# Tuning a minibinder against a DUF2690 domain-containing protein

The starting design was a 75-residue minibinder that laid its fifth strand alongside a strand of the target, a DUF2690 domain-containing protein from Micromonosporaceae. All structures and binding outcomes here were computational predictions, and none was measured experimentally.

Target sequence, possibly a single domain of the protein: MLTTSVVVSAPAQAATGSTGESIEAARVIAAGDGVMIDEATLLNSGCGAKCDGKDPASFRIYYEQLPHNYYTCAEDAWTVDTGSYPTVATVELRYSPRCRTAWARSYSGNATYKVDSRYLSGAHRVTMVEDTHVWNWTAMVDDANLQARACIWPSGPYTWTCTKWY

Starting binder: MELTADDRAALRRRVDRIFGEEYTFAAESARVTDEDTVVFILYPREDGARRYATVRYEDLDAPSARFVLYSDDRQ

In silico complex, binder last:
């Protein structure tokens, strides 16, 4: 039996004027798929705990209540460090300077990976784990005045291998 | 809602695989919240703090699952 997931696109809606655009932004925020953070707050503090557990590619950060005035943390992300089992599995610690958030990304198919968050004291804060059989990434953790690392475990006789803390 | 015996067995298998080198799992501590989230406790095999952990109920037997581990010392 072949099992297939089919995604049906939503119909396009014609909306003009700034009021219609504000309604769309408000709907996304109310649904929990986004958050409003003004630019001054973002520059000083990043996304903060509001981005813990949110998807770096789809969670929208609005800097005005207009549907075009948002970004995602993945847009400015870069790879701070990698951890690997050579020829077996690799994990990247991704970091967004604008959001000051981090997450783990892996192109390894049969592996479990995580992002750890800790306080500067070294005490654990929160960990997001992705146990999957396909290419994927974890949810974000706040990394403003905190440290994060990415780890991967490719199953079997292996142990976790991690990036440095950032 | 309540976790069935099959649910607890599925959770135990996955948790033991992923976390079993560092933690023991208290299967009897697992419960489902009103938001369809399974909450459970991981106890460190060595000295250290226990972790509260969550996973979605729908993920117990899914090919992919997302876990969140929290510090015991959350404010």
């Amino acid at each position: 039996m072949l099992t297939t997931s089919v995604v049906v696109s939503a119909p396009a809606q014609a909306a003009t004027g700034s009021t219609g655009e504000s309604i769309e932004a408000a709907r996304v925020i109310a649904a929990g798929d986004g958050v409003m953070i003004d630019e001054a707050t973002l520059l000083n503090s990043g996304c903060g705990a509001k981005c813990d557990g949110k998807d770096p590619a789809s969670f929208r950060i609005y800097y005005e209540q207009l549907p075009h005035n948002y970004y995602t943390c993945a847009e400015d992300a870069w790879t701070v460090d990698t951890g690997s089992y050579p020829t077996v599995a690799t994990v990247e610690l991704r970091y967004s300077p604008r959001c000051r958030t981090a997450w783990a990304r892996s192109y390894s198919g049969n592996a479990t990976y995580k992002v750890d968050s800790r306080y500067l004291s070294g005490a654990h804060r929160v960990t997001m784990v992705e146990d999957t059989h396909v290419w994927n990434w974890t949810a974000m953790v706040d990394d403003a005045n905190l440290q994060a690392r990415a780890c991967i475990w490719p199953s079997g006789p292996y142990t976790w291998t991690c990036t440095k803390w950032y | 809602m309540e976790l069935t015996a099959d649910d607890r067995a599925a959770l135990r298998r996955r948790v033991d695989r992923i976390f079993g080198e560092e933690y023991t799992f208290a299967a009897e501590s697992a419960r489902v919240t009103d938001e369809d989230t399974v909450v459970f406790i991981l106890y460190p095999r060595e000295d250290g703090a226990r972790r509260y952990a969550t996973v979605r109920y729908e993920d117990l037997d899914a090919p992919s699952a997302r876990f969140v581990l929290y510090s015991d010392d959350r404010q």

Binder residues Ala65, Phe67 and Leu69 formed backbone hydrogen bonds with target Asp131, Val129 and Thr127, respectively. Along the same strand, binder Arg66, Val68 and Tyr70 met target Glu130, Met128 and Val126. The binder's first helix brought Arg14, Arg17 and Ile18 to target Asp131, and Phe19 to target Val129. At opposite ends of the paired strands, binder Ser64 hydrogen-bonded to target Thr132 and binder Arg51 to target His124.

Each round tested a binder mutation on the current lead, meaning the best design up to that point.

## Round 1: Leu69Phe

Leu69Phe, in the fifth strand, was predicted to impair binding severely. Leu69 had paired its backbone with target Thr127, whereas the mutant could not be placed reliably on the target. Phenylalanine offers the same backbone groups, so the likely difficulty was fitting its larger, rigid ring beside the paired strands.

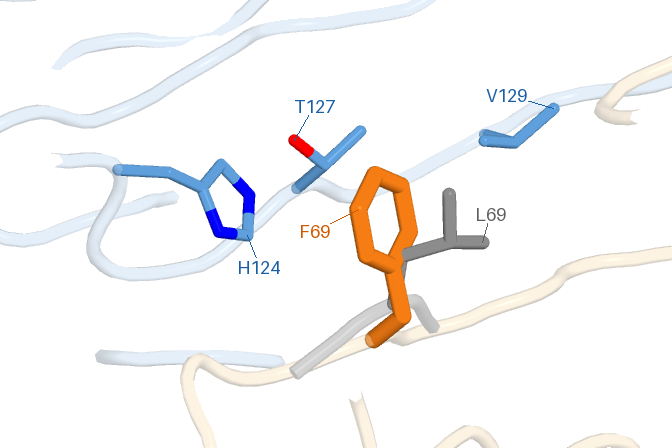
Leu69Phe near target His124, Thr127 and Val129, with the old side chain in gray, the new one in orange and target residues in blue. Here and below, any dashes link polar atoms that lie close in one sampled model; only those that persist from model to model count as bonds in the text.

## Round 2: Glu22Phe

Predicted binding was far weaker with Glu22Phe, in the first helix. Glu22 had only grazed target Trp160, yet the mutant had no dependable binding position. So faint a contact does not explain the loss, though an aromatic ring near that tryptophan evidently brought no net benefit.

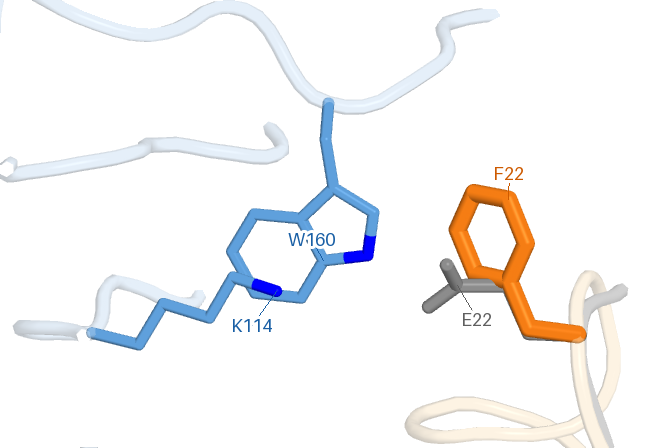
Glu22Phe overlaid on the earlier pose, with target Lys114 and Trp160.

## Round 3: Arg14Asn

Arg14Asn, also in the first helix, was expected to hurt binding badly. Arg14 had formed a salt bridge with target Asp131, and after the mutation the binder's placement became uncertain. Asparagine is short and neutral, so it probably lacked both the reach and the charge to hold the helix against that aspartate.

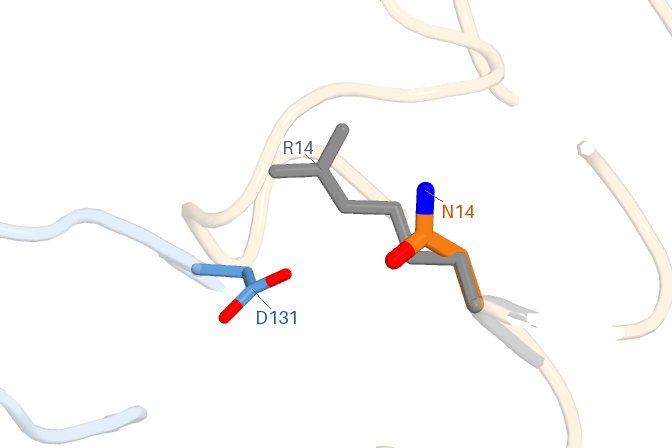
Arg14Asn overlaid on the earlier pose, with target Asp131.

## Round 4: Arg66Glu

The modelled interface deteriorated sharply with Arg66Glu, and the starting design remained the current lead. From the fifth strand, Arg66 had lain against target Glu130, formed a salt bridge with it and hydrogen-bonded to the backbone of target Trp137. The mutant found no convincing fit. Glutamate cannot supply those polar interactions, and its charge probably also repelled target Glu130.

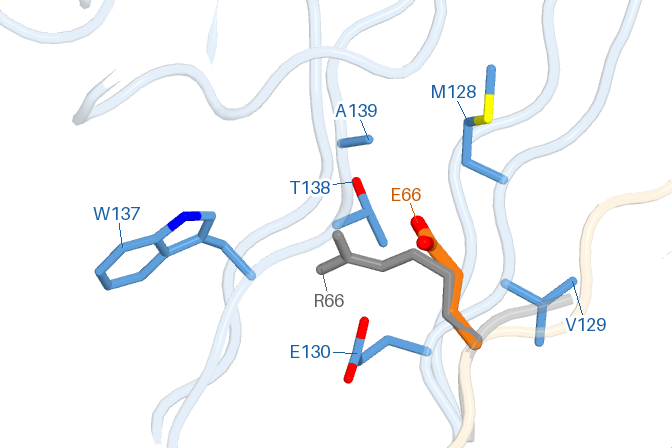
Arg66Glu overlaid on the earlier pose, with target residues including Met128, Glu130 and Trp137.

## Round 5: Asp61Met

Asp61Met was predicted to boost binding greatly, and the mutant became the current lead. Position 61 lay in the loop before the fifth strand, where neither residue kept a consistent contact with the target.

The gains appeared in the binder's first helix: Ile18 now rested against target Thr112, and Glu22 formed a salt bridge with target Lys114. The effect therefore seemed indirect. Replacing a charged loop residue with a hydrophobic one may have altered how the binder settled, but the contacts did not reveal how.

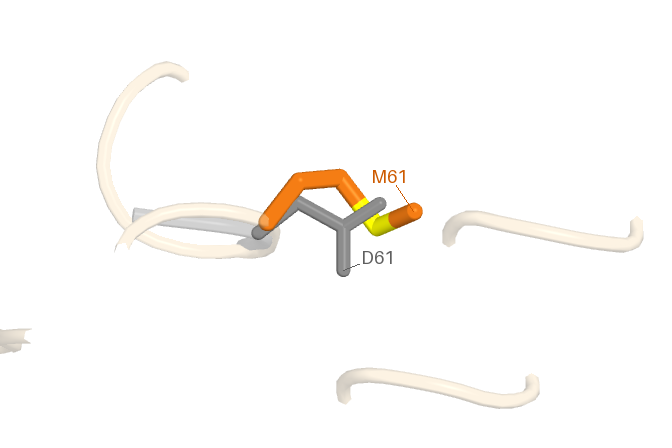
Asp61Met, with no target residue near enough to draw.

## Round 6: Ser64Arg

Ser64Arg, just before the fifth strand, was predicted to diminish binding. In the current lead, Ser64 sat against target Thr132 and hydrogen-bonded both to it and to the backbone of target His133. Arginine still touched Thr132 but lost the hydrogen bonds, suggesting that a short hydroxyl side chain better suited this close approach to the target's loop.

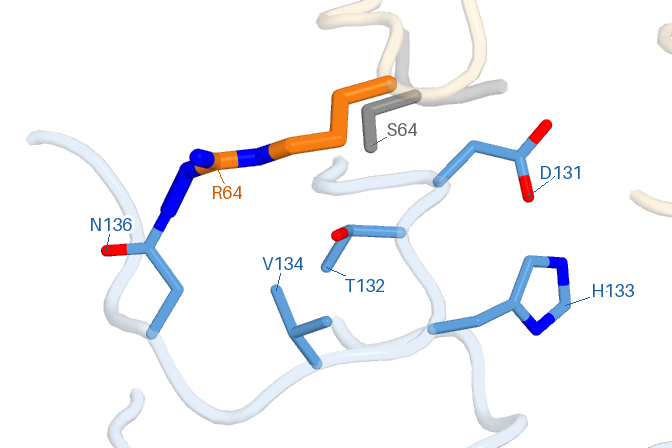
Ser64Arg beside target residues including Thr132, His133 and Val134.

## Round 7: Arg66Val

With Arg66Val, predicted binding was much weaker. Valine generally suits strands, but it cannot reproduce arginine's salt bridge to target Glu130 or its hydrogen bond to the target Trp137 backbone, and no reliable complex emerged. Since a neutral residue also fared badly, the loss of arginine's interactions offered a better common explanation than charge repulsion alone.

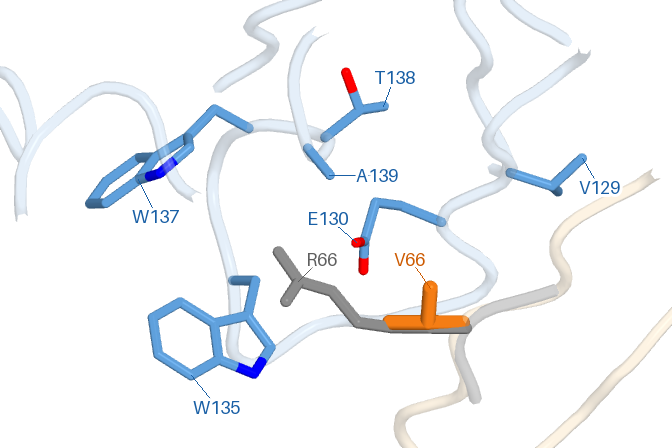
Arg66Val overlaid on the earlier pose, with target residues including Glu130, Trp135 and Trp137.

## Round 8: Arg66Glu

Arg66Glu, now tested alongside Met61, was again expected to hurt binding severely. The mutation removed the side chain linking the binder to target Glu130 and Trp137, and left the binding arrangement unresolved. The benefit of Met61 apparently could not offset this charge reversal.

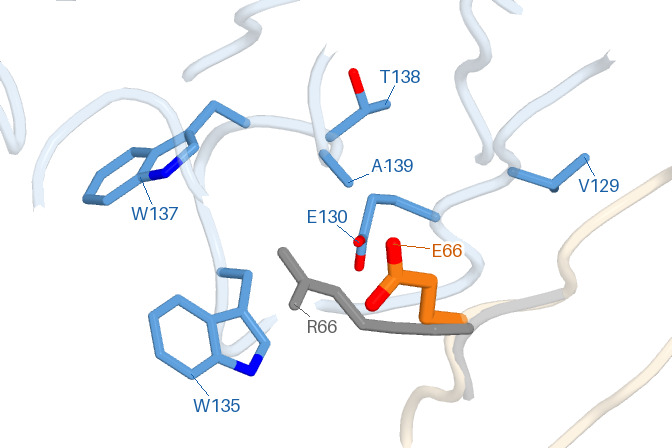
Arg66Glu overlaid on the earlier pose, with target residues including Glu130, Trp135 and Trp137.

## Round 9: Ser71Arg

Ser71Arg, in the loop after the fifth strand, was predicted to impair binding. In the current lead, Ser71 hydrogen-bonded to the side chain and backbone of target His124 and paired its own backbone with that of target Arg125. Arginine merely leaned on His124.

Elsewhere, binder Glu21 gained a hydrogen bond to target Thr159, and binder Leu69 gained packing against target His124 and Thr127. These additions seemingly did not repay the loss of the hydrogen bonds securing the end of the strand.

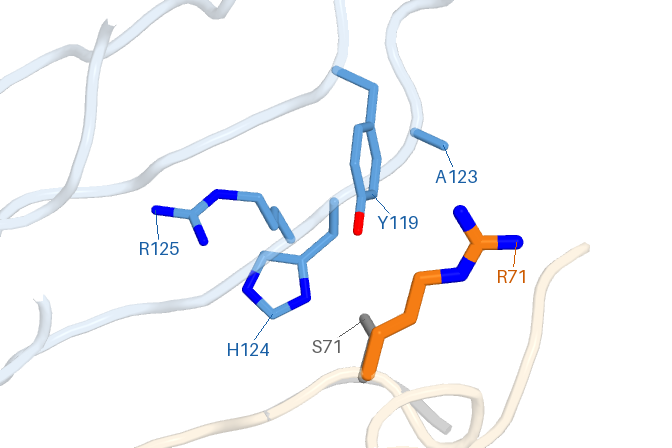
Ser71Arg with target Tyr119, Ala123, His124 and Arg125.

## Round 10: Arg74Pro

Predicted binding was stronger with Arg74Pro, which joined Asp61Met in the current lead. Arg74, in the binder's C-terminal tail, had only brushed target Tyr119, and proline made no lasting target contact. The contacts thus left the gain unexplained. Proline restricts backbone motion, so a less mobile tail was one possibility.

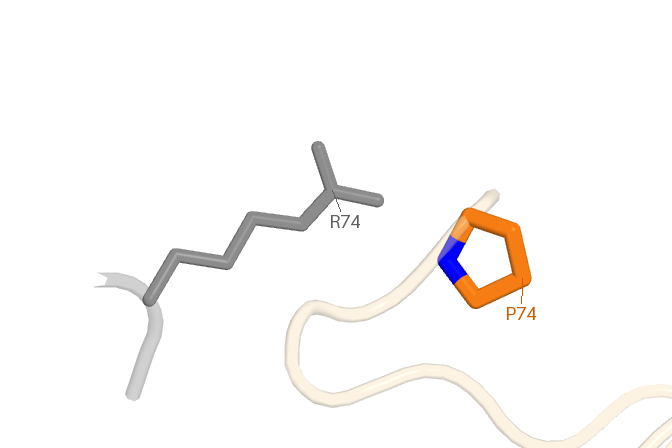
Arg74Pro with the old binder overlaid on the new pose and no target residue near enough to draw.

## Round 11: Ala27Val

Ala27Val, in a loop after the first helix, was expected to hurt binding. Neither residue consistently touched the target, but binder Arg17 lost its packing against target Trp153. The bulkier, branched valine may have shifted the nearby helix, which would account for an effect at a distance.

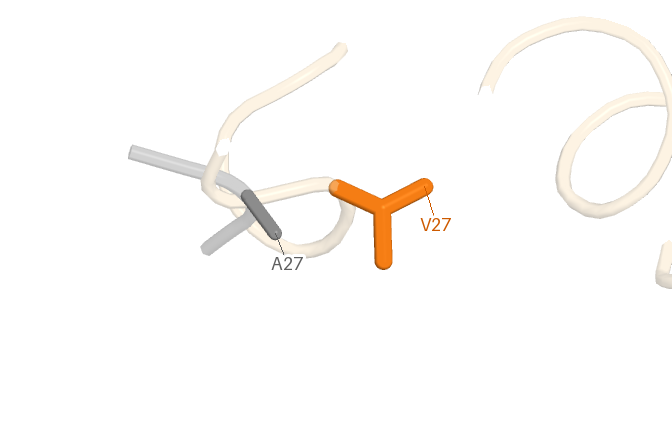
Ala27Val, with no target residue within drawing range.

## Round 12: Arg17Lys

Arg17Lys, in the first helix, was predicted to diminish binding. Like arginine, lysine formed a salt bridge with target Asp131 and lay against target Trp153. Binder Ile18 even gained packing with target Val129, as did binder Leu69 with target His124 and Thr127.

However, binder Arg51 lost its hydrogen bond to target His124. Arginine's broad, flat guanidinium group may have seated the binder in a way that lysine's positive charge alone could not.

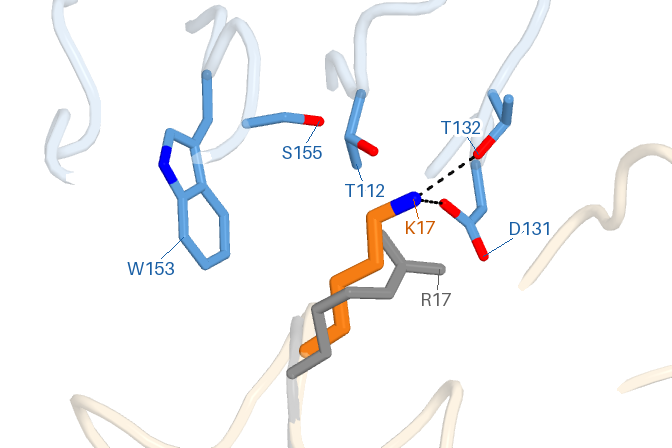
Arg17Lys among target residues including Thr112, Asp131 and Trp153.

## Round 13: Tyr70Gln

The modelled interface deteriorated with Tyr70Gln, at the end of the fifth strand. Tyrosine had packed against target Val126, whereas glutamine only skimmed target His124, Arg125 and Val126. Binder Leu69 picked up packing with target Thr127, but the flexible, polar glutamine was probably a poorer cover for the hydrophobic valine than the aromatic ring had been.

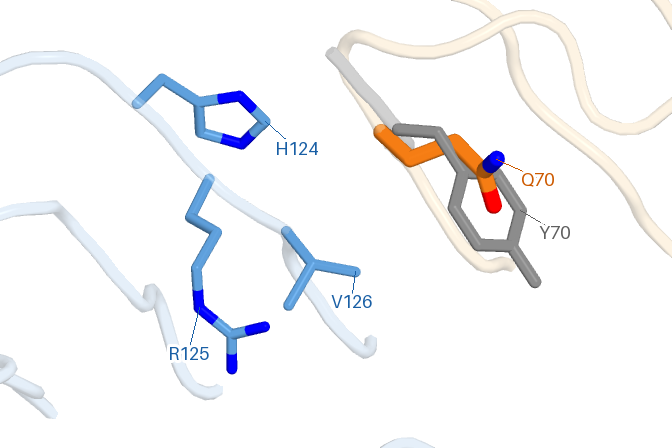
Tyr70Gln beside target His124, Arg125 and Val126.

## Round 14: Arg66Glu

Arg66Glu, this time in the presence of both Met61 and Pro74, was predicted to impair binding heavily. The binder adopted a different pose, with Glu66 against target Met128 in place of arginine's contacts with target Glu130 and Trp137. As in the earlier rounds at this position, the original arrangement appeared to depend on arginine.

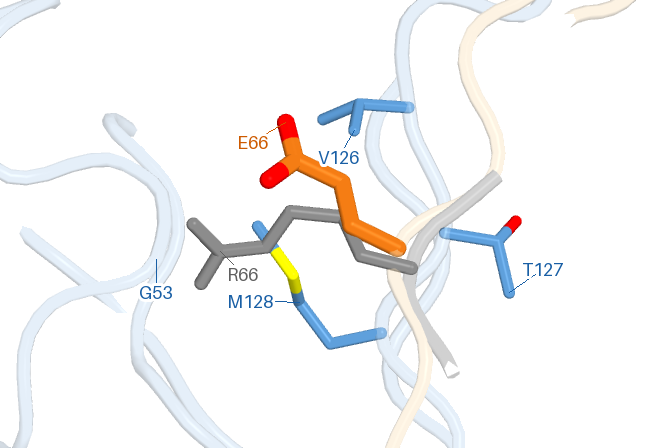
Arg66Glu with the old binder overlaid on the new pose, near target Gly53, Val126, Thr127 and Met128.

## Round 15: Ser71Lys

Ser71Lys made predicted binding far weaker. Where serine had hydrogen-bonded with target His124 and Arg125, the lysine mutant had no trustworthy placement at all. Together with Ser71Arg, this suggested that long, positively charged side chains fitted poorly here, although the contacts did not show why lysine cost more.

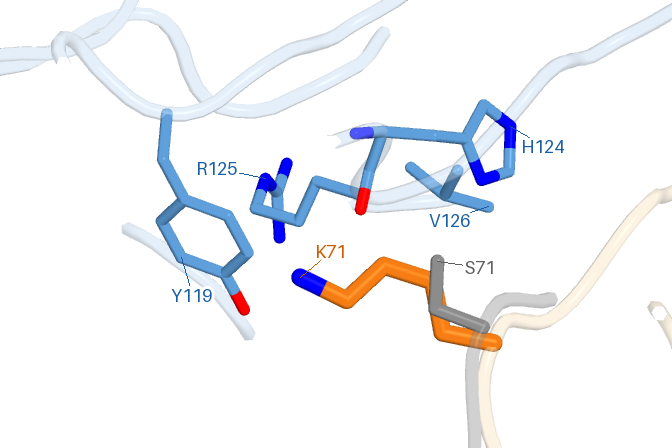
Ser71Lys overlaid on the earlier pose, with target Tyr119, His124, Arg125 and Val126.

## Round 16: Arg51Tyr

Arg51Tyr, in the fourth strand, was expected to hurt binding greatly. Arg51 had both packed against target His124 and hydrogen-bonded to it, while tyrosine kept only the packing. The same hydrogen bond had disappeared with Arg17Lys, supporting the inference that this histidine needed a well-placed polar partner as well as a surface to rest on.

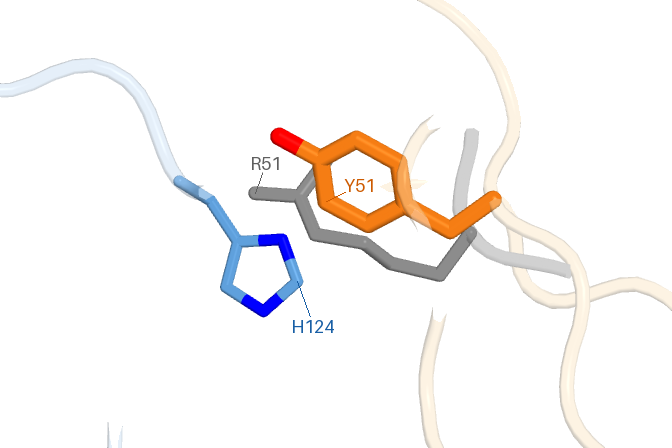
Arg51Tyr beside target His124.

## Round 17: Arg17Tyr

Arg17Tyr was predicted to diminish binding sharply, leaving the current lead unchanged. Arg17 had combined a salt bridge to target Asp131 with packing against target Trp153, and the mutant could not be positioned with any certainty. Tyrosine could in principle pack against tryptophan, but it has no positive charge. The milder loss with lysine suggested that charge mattered most here, with arginine's shape adding to it.

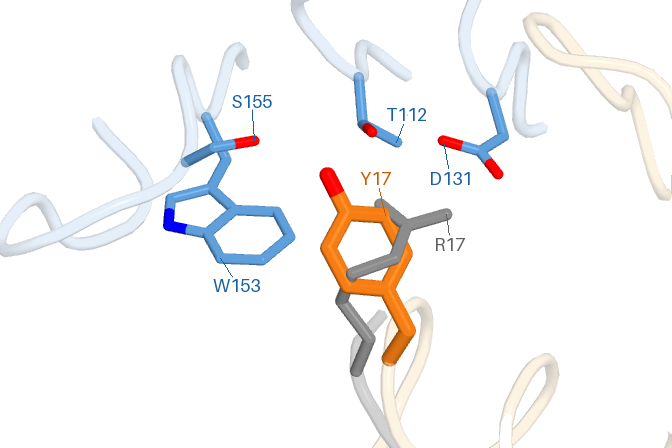
Arg17Tyr overlaid on the earlier pose, with target Thr112, Asp131, Trp153 and Ser155.

## The final design

The best design was Asp61Met/Arg74Pro, from round 10. Its predicted binding was far stronger than that of the starting design, and its interface was modelled with confidence.

Final binder: MELTADDRAALRRRVDRIFGEEYTFAAESARVTDEDTVVFILYPREDGARRYATVRYEDLMAPSARFVLYSDDPQ

Neither mutated residue held a steady contact with the target. The original strand pairing persisted, now flanked by a hydrogen bond from the backbone of binder Pro63 to target Thr132 and by those from binder Ser71 to target His124 and Arg125. The helix contacts gained in round 5 were not among the final interface's steady contacts, so they were at most a partial explanation of the improvement.

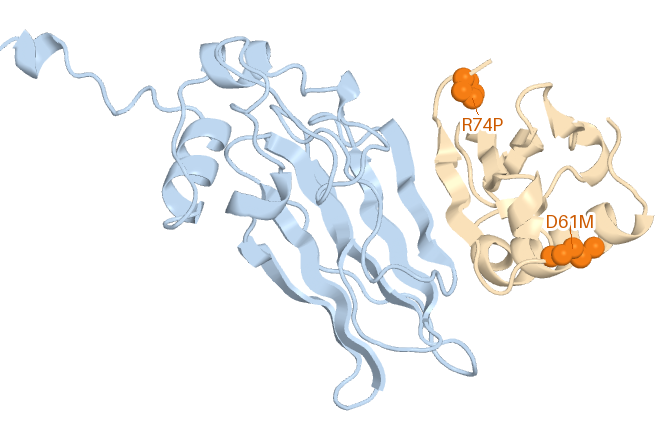
The whole final complex, with the target in pale blue, the binder in pale orange and the Asp61Met and Arg74Pro side chains as orange spheres.

## What this target wants from a binder

The predictions favored a binder strand paired with target Thr127, Val129 and Asp131 through the backbone of binder positions 69, 67 and 65. Hydrophobic side chains covered this target strand, with binder Phe19 and Phe67 on Val129, binder Val68 on Met128 and binder Tyr70 on Val126. Of these, only Tyr70 was varied, and its ring was preferred to glutamine.

Arginine was favored opposite the target's acidic residues, at binder positions 14 and 17 for Asp131 and at position 66 for Glu130. It was also preferred at binder position 51, where it hydrogen-bonded to target His124. At the ends of the binder strand, positions 64 and 71 did best with small, hydrogen-bonding serines.

The predictions argued against replacing those arginines, even with lysine at position 17, and against long, basic residues in place of the serines. Phenylalanine at binder position 22 or 69 and valine at 27 were also disfavored. The predicted gains came from preserving the contacting residues while changing loop positions outside the interface, to methionine at 61 and proline at 74.